The target was a bacterial glutaredoxin: MINNNSAIIVYSTSWCGPCASAKRLLKEKGFSFDEVDIEENGMTREDLYEKTGGRTVPQIVVDGKTIGGYNNLLELESDGMLIV

The starting binder was an antibody Fv: VH: DVQLQESGPSLVKPSQTLSLTCSVTGDSSPTRVWSWIRKFPGNRLEYMGFVFNVRFRAYNPSLKSRISITRDTSKNQYYLDLNSVTTEDTATYYCANYLLEYWGQGTLVTVSA VL: DIVLTQSPATLSVTPGNSVSLSCRASQSVGRRLHWYQQKSHESPRLLIKYASTLVSGIPSRFSGSGSGTDFTLSINSVETEDFGMYFCQQLLTWSLTFGGGTKLEIK

The predicted pose of the binder on its target:
Amino acid sequence: MINNNSAIIVYSTSWCGPCASAKRLLKEKGFSFDEVDIEENGMTREDLYEKTGGRTVPQIVVDGKTIGGYNNLLELESDGMLIV
Amino acid sequence: DVQLQESGPSLVKPSQTLSLTCSVTGDSSPTRVWSWIRKFPGNRLEYMGFVFNVRFRAYNPSLKSRISITRDTSKNQYYLDLNSVTTEDTATYYCANYLLEYWGQGTLVTVSA
Amino acid sequence: DIVLTQSPATLSVTPGNSVSLSCRASQSVGRRLHWYQQKSHESPRLLIKYASTLVSGIPSRFSGSGSGTDFTLSINSVETEDFGMYFCQQLLTWSLTFGGGTKLEIK
């Protein structure tokens, strides 16, 4: 169960359609989250992989556990995992 | 219709690893949060944990490092491994979806010398 | 862990009468509480979601109420197919917990 007490981090870039979609879904469901723009933070894709297990944005991390990207967020939403 | 079926040994010796398989048929939904639950003698239910993907899974702290829940997407199966079992692990084991709407039939596993 | 205490442990009833089953949580779970039925030789069956939402296909004689720490499952005019075990389950945390159950049996 991912809820309003969960610590959510979205790794993103400013030019990323799926990142915008993920953030919009989280906002619409009422979640708070932190963003890490990997370009602004000087992170390589390999740095992202070491942090999250994925090399593409977005990467969504909940309480230190990576769920994946936008499609994975949609899967969890359809499974009822996203509850505020 | 989603159907779940547990399979594996019905008898396991103490200190061994209990390994069970859940096979999912019917619904081909891409969403994949699957759980294991057990029912002890005396009707106590215990949620054991879930798996979504290799990076997103969680286990009941009471089971700590003894438990592993994994999946094989190509076979539409997911697995329970419980290490170092004792007679206290004797229970009926169920697989289910995350919301616990669909349950397997359950399989009784007895841990006995 | 959030402990759910169900009472009574056993409830004997004559078919046609109504009953209420109690579930108390050790801390507030809001309305994040589900109810399950388990008949002999069957798997658990979800009856009530989120304290009071009846699951599609469950007879309307079942209802749920409560929030916070005190929850009730009510069965109006118990039928013979209703005998079995009843469990509550909390969903406040993802380490889900169940109550100890109430056995509903024929008087």

Residues were numbered sequentially along each chain, not by an antibody convention. The site comprised the target's two termini, a strand around Lys65–Ile67 and a helix around Asn72–Asp79. Heavy-chain CDR-H2 lay against the strand and helix, CDR-H1 reached target Asp79, and CDR-H3 and the light chain met target Met1, Met81 and Ile83. All structures and binding outcomes described here were computed, not measured. Each trial was compared with the reference, the best design up to that point.

In trial 1, heavy-chain Phe50Asn worsened predicted binding. This CDR-H2 phenylalanine had rested against target Met81, and the variant could not be placed reliably on the target. A small polar amide was probably a poor partner for methionine.

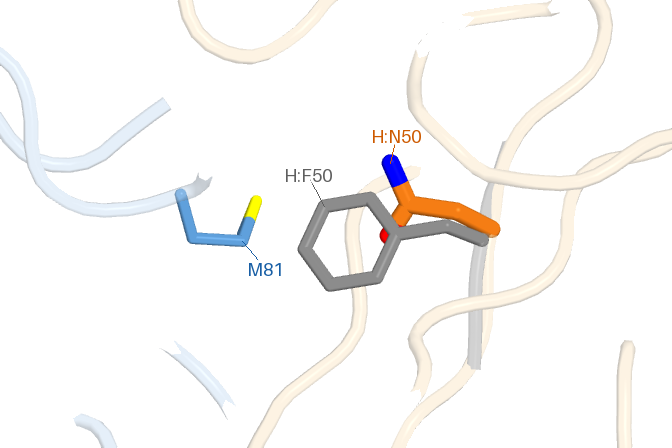
Heavy-chain Phe50Asn overlaid on the reference pose near target Met81, with the old side chain gray, the new one orange and target residues blue. Each close-up shows one of several predicted models, with close polar atoms joined by dashes; the discussion ignores those that don't recur across predictions.

In trial 2, heavy-chain Phe50Lys was expected to make binding weaker. The placement was again uncertain. Lysine offered length but brought a charge, so both substitutions suggested a preference for a nonpolar neighbor beside target Met81.

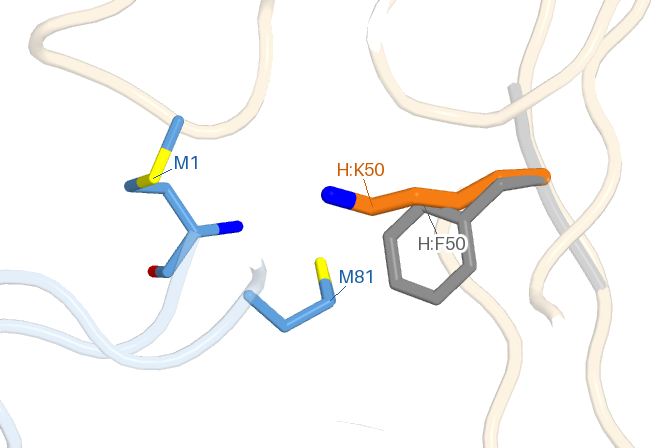
Heavy-chain Phe50Lys overlaid on the reference pose near target Met1 and Met81.

In trial 3, heavy-chain Thr31Tyr/Arg55Gln/Phe56Met was predicted to be inconsequential. Tyr31, like threonine, only grazed the target. Gln55 hydrogen-bonded to target Thr66 and the Thr52 backbone, where arginine had made packing contacts, and heavy-chain Arg32 gained a salt bridge to target Glu75. Met56 kept target Ile67 and Leu76 but lost Ile2, Lys65 and Met81. The polar gains may have offset the lost packing, and the mutations were not retained.

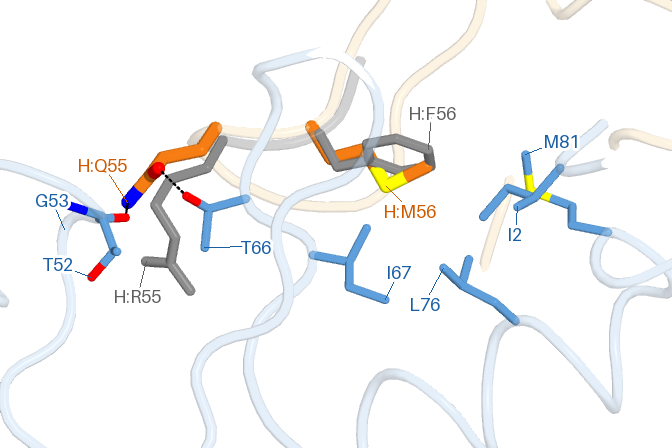
Heavy-chain Arg55Gln/Phe56Met with target Ile2, Thr52, Gly53, Thr66, Ile67, Leu76 and Met81.

In trial 4, heavy-chain Phe56Leu produced a loss in modelled binding. The CDR-H2 ring had covered target Ile2, Lys65, Ile67, Leu76 and Met81, whereas the variant had no dependable pose. Leucine, although hydrophobic, may have lacked the reach for this patch.

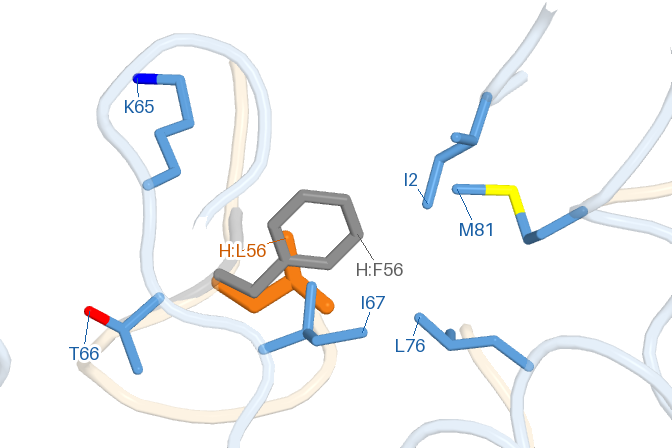
Heavy-chain Phe56Leu overlaid on the reference pose near target Ile2, Lys65, Ile67, Leu76 and Met81.

In trial 5, heavy-chain Thr31Tyr/Val33Ala/Tyr98Gln reduced predicted target engagement. Val33 had touched target Asp79 and Met81, and Tyr98 in CDR-H3 had touched target Met1 and Met81. The binding mode became uncertain, plausibly because nonpolar surface was removed around the methionines, but no single mutation could be blamed.

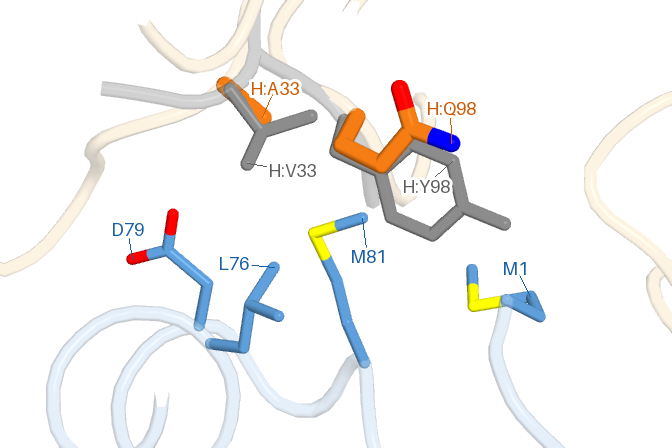
Heavy-chain Val33Ala/Tyr98Gln with target Met1, Leu76, Asp79 and Met81.

In trial 6, with heavy-chain Arg55Tyr/Leu99Tyr and light-chain Leu91Gly, predicted affinity went down. The original residues had met target Thr52, Gly53 and Thr66 (Arg55), Asp79 (Leu99) and, marginally, Met1 (Leu91). Without a trustworthy pose, the contacts did not explain the loss.

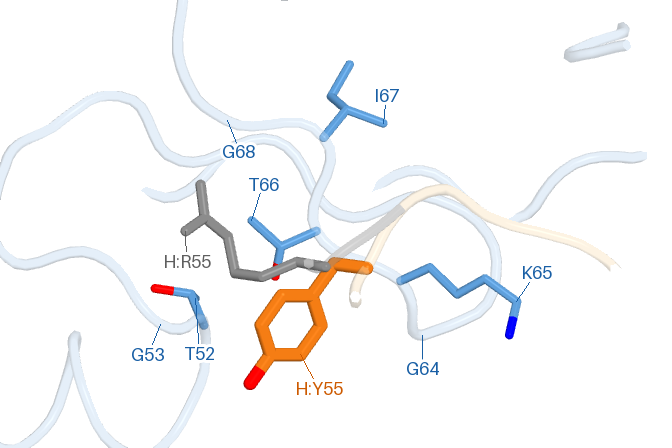
Heavy-chain Arg55Tyr overlaid on the reference pose near target Thr52, Gly53 and Thr66.

In trial 7, heavy-chain Pro30Asn worsened computed binding and left the placement unresolved. Proline had only brushed target Glu75, too little to account for the result. Its ring may instead have restrained CDR-H1.

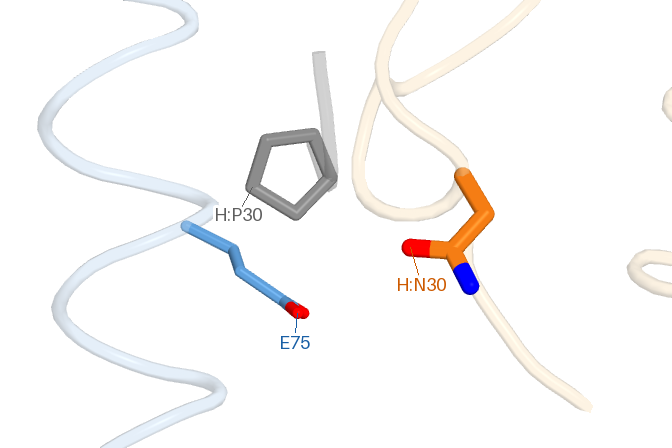
Heavy-chain Pro30Asn overlaid on the reference pose near target Glu75.

In trial 8, heavy-chain Arg55Glu/Phe56Ile with light-chain Leu92Pro was expected to weaken binding. No reliable pose emerged. The mutations reversed a charge and removed a ring facing the target strand, and placed proline at a CDR-L3 position that had no steady contact. Any of these could have contributed.

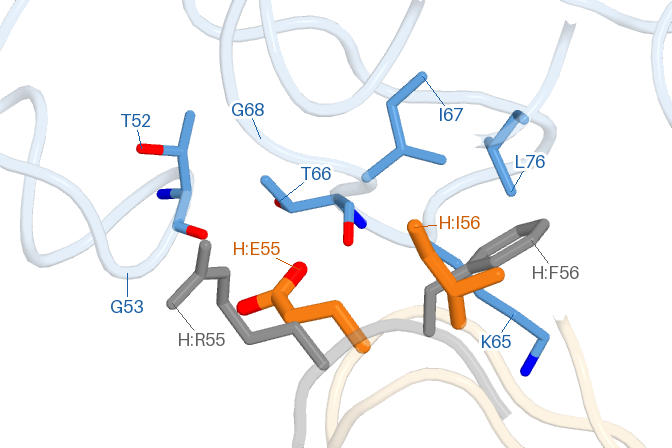
Heavy-chain Arg55Glu/Phe56Ile overlaid on the reference pose near target Thr52, Gly53, Lys65, Thr66, Ile67 and Leu76.

In trial 9, heavy-chain Phe50Leu/Arg55Lys with light-chain Arg32Asn was predicted to be detrimental. The heavy-chain changes preserved hydrophobicity and charge, while the light-chain change shortened a residue lying against target Ile83. The complex was poorly defined, and the three effects could not be separated.

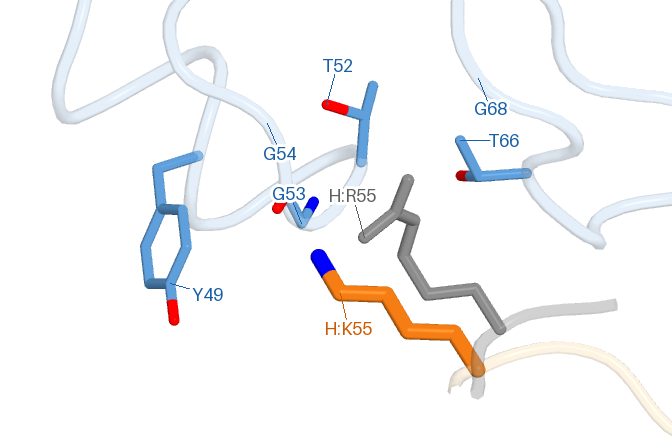
Heavy-chain Arg55Lys overlaid on the reference pose near target Thr52, Gly53 and Thr66.

In trial 10, heavy-chain Arg32Glu produced a loss in predicted binding. The backbone of this CDR-H1 residue had hydrogen-bonded to target Asp79, and the variant lacked a dependable placement. A carboxylate was probably repelled by target Asp79 and nearby Glu75.

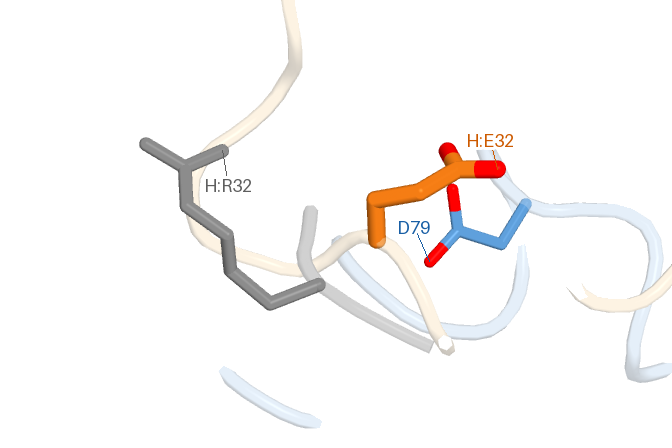
Heavy-chain Arg32Glu overlaid on the reference pose near target Asp79.

In trial 11, heavy-chain Phe52Asp/Arg55Asp with light-chain Leu92Lys reduced modelled engagement. Phe52 had lain along target Asn72, Glu75 and Leu76. The pose became uncertain, perhaps because two acids now approached an acidic helix, although no mutation was isolated.

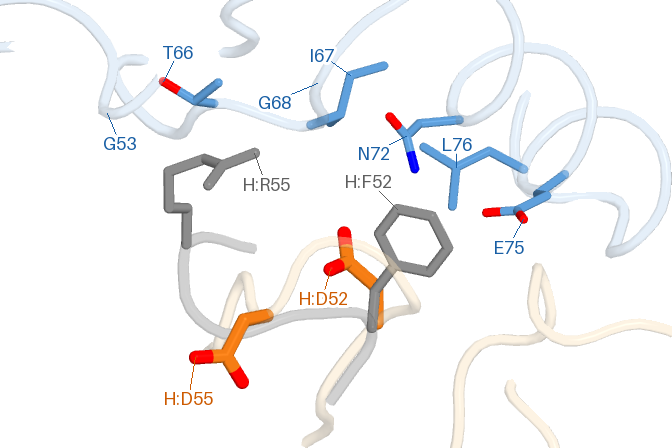
Heavy-chain Phe52Asp/Arg55Asp overlaid on the reference pose near target Gly53, Thr66, Asn72, Glu75 and Leu76.

In trial 12, with light-chain Arg32Tyr, predicted affinity went up sharply. Arginine in CDR-L1 had contacted only target Ile83. Tyrosine lay against target Met1 and Asn3 and hydrogen-bonded to the Ile83 backbone, so a ring with a polar tip apparently suited the spot where the termini met. Light-chain Arg31 gained a hydrogen bond to the target Val84 backbone, and heavy-chain Arg55 gained bonds to target Gln59 and the Gly53 backbone. Heavy-chain Phe56 lost target Ile2 and Met81. This variant became the reference.

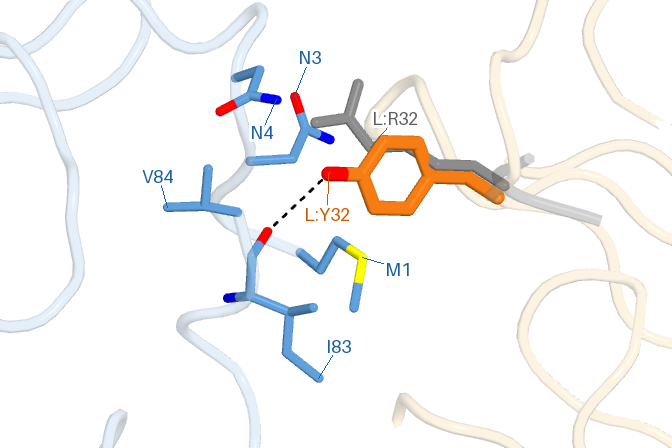
Light-chain Arg32Tyr, with the earlier binder overlaid on the new pose, near target Met1, Asn3, Ile83 and Val84.

In trial 13, heavy-chain Ala58Gly left predicted binding steady. A glancing contact with target Lys65 disappeared, as did the bond from light-chain Arg31 to target Val84. Neither appeared essential, and the reference was kept.

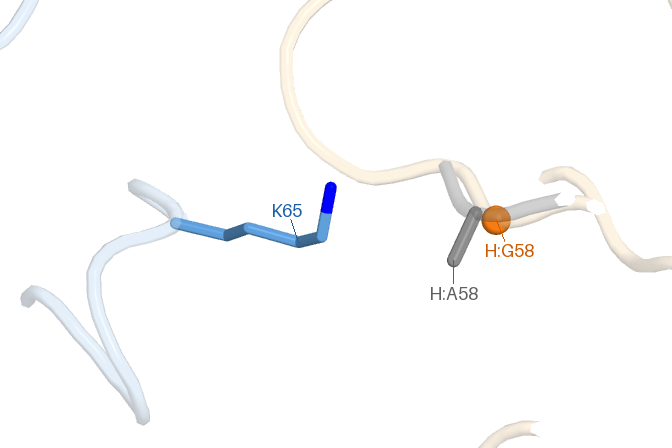
Heavy-chain Ala58Gly beside target Lys65.

In trial 14, light-chain Trp94Ser was expected to make binding much weaker. In the reference, this CDR-L3 tryptophan covered target Met1, Ile2 and Met81 and hydrogen-bonded to Asp63. Serine only skimmed target Met1, and contacts elsewhere rearranged, with light-chain Tyr32 also losing that methionine. The indole probably supplied both a broad nonpolar face and a well-placed donor.

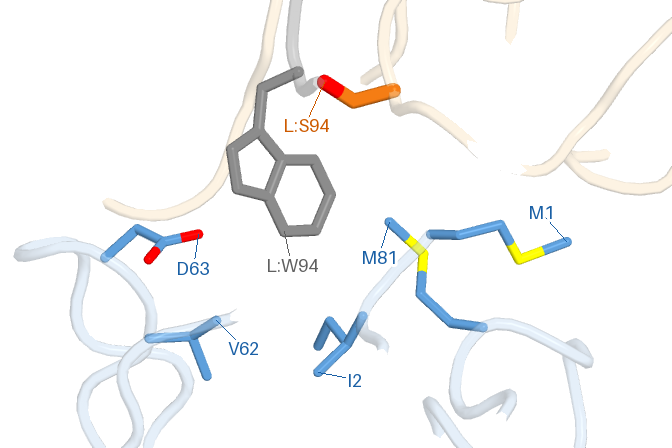
Light-chain Trp94Ser with target Met1, Ile2, Asp63 and Met81.

In trial 15, heavy-chain Phe56Leu, now on the light-chain Tyr32 background, was predicted to be strongly detrimental. Leucine kept target Lys65 and Ile67 but lost Thr66. Heavy-chain Asn53 and Arg55 also lost their hydrogen bonds to the backbones of target Ile67 and Gly53, suggesting that the ring helped seat the whole loop.

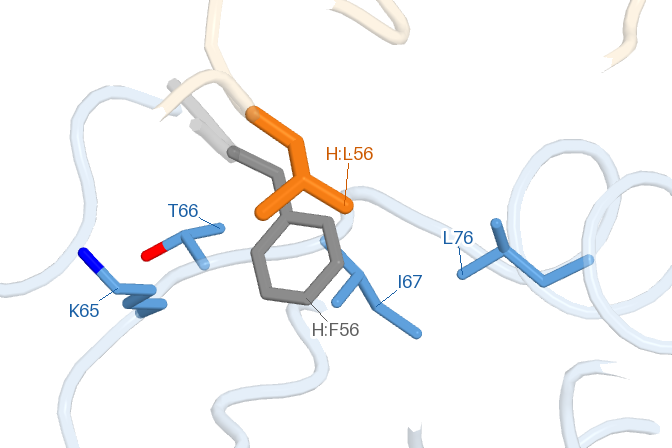
Heavy-chain Phe56Leu with target Lys65, Thr66, Ile67 and Leu76.

In trial 16, heavy-chain Arg32Phe produced a gain in modelled binding. Arginine had formed a salt bridge with target Asp79 in the reference. Phenylalanine lay across target Glu75 and Asp79 and hydrogen-bonded to Asp79 through its backbone. Covering the helix apparently mattered more than pairing charges, even though light-chain Tyr32 lost contacts with target Met1, Asn3 and Ile83. The mutation was carried forward.

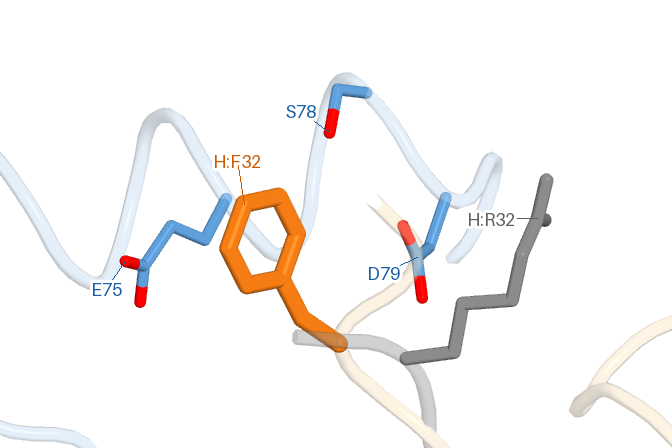
Heavy-chain Arg32Phe with target Glu75, Ser78 and Asp79.

In trial 17, heavy-chain Phe56Val reduced predicted engagement. Of target Lys65, Ile67, Leu76 and Met81, valine reached only Ile67. Hydrogen bonds from heavy-chain Asn53 to target Ile67 and from light-chain Trp94 to target Asp63 were lost, although light-chain Tyr32 regained target Asn3 and Ile83. Like leucine, valine seemed too short.

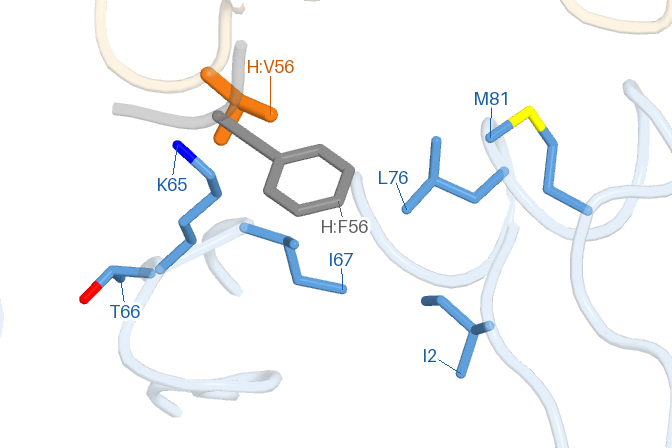
Heavy-chain Phe56Val with target Lys65, Ile67, Leu76 and Met81.

In trial 18, with light-chain Leu91Gly/Leu92Ile/Thr93Phe, predicted affinity went up. Gly91 gave up most of leucine's contact with target Met1, while light-chain Tyr32 regained that residue. Ile92 preserved a backbone hydrogen bond to target Asn3, and Phe93 reached target Asn5, where threonine had made no steady contact. Wider coverage of the N-terminus may have helped, but no mutation could be credited alone. All three were retained.

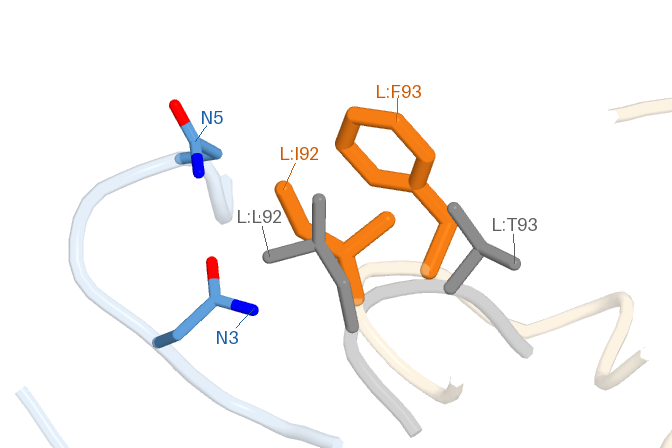
Light-chain Leu92Ile/Thr93Phe with target Asn3 and Asn5.

The best design combined heavy-chain Arg32Phe with light-chain Arg32Tyr/Leu91Gly/Leu92Ile/Thr93Phe. It had a confidently modelled interface and far better predicted binding than the start.

Its sequence was: VH: DVQLQESGPSLVKPSQTLSLTCSVTGDSSPTFVWSWIRKFPGNRLEYMGFVFNVRFRAYNPSLKSRISITRDTSKNQYYLDLNSVTTEDTATYYCANYLLEYWGQGTLVTVSA VL: DIVLTQSPATLSVTPGNSVSLSCRASQSVGRYLHWYQQKSHESPRLLIKYASTLVSGIPSRFSGSGSGTDFTLSINSVETEDFGMYFCQQGIFWSLTFGGGTKLEIK

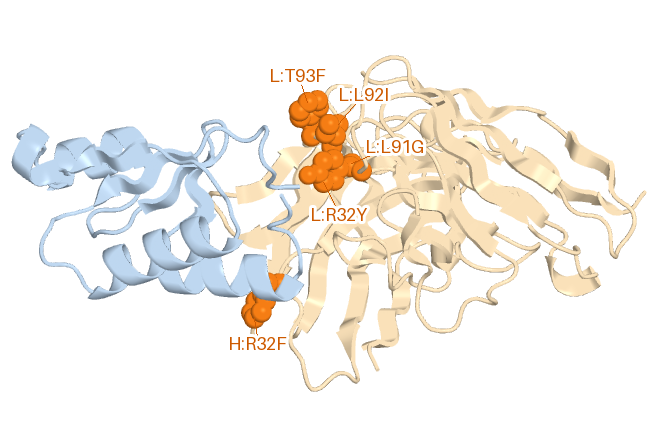
The final complex, with the target pale blue, the binder pale orange and side chains that differ from the start as orange spheres.

Overall, the predictions favored aromatic side chains on three parts of the target. At the termini and the adjoining Met81, they favored rings able to hydrogen-bond, namely light-chain Tyr32 and Trp94. On the strand at Lys65–Ile67, they favored heavy-chain Phe56, flanked by the hydrogen bonds of Asn53 and Arg55. On the helix at Glu75 and Asp79, they favored heavy-chain Phe32 over either charged residue tried. Heavy-chain Phe52 and Tyr98 and light-chain Phe93 added contacts but were never tested individually.

The predictions disfavored an acid facing target Asp79, polar or charged replacements for heavy-chain Phe50, and asparagine in place of heavy-chain Pro30. The largest predicted losses came from shrinking light-chain Trp94 to serine and heavy-chain Phe56 to a branched aliphatic residue.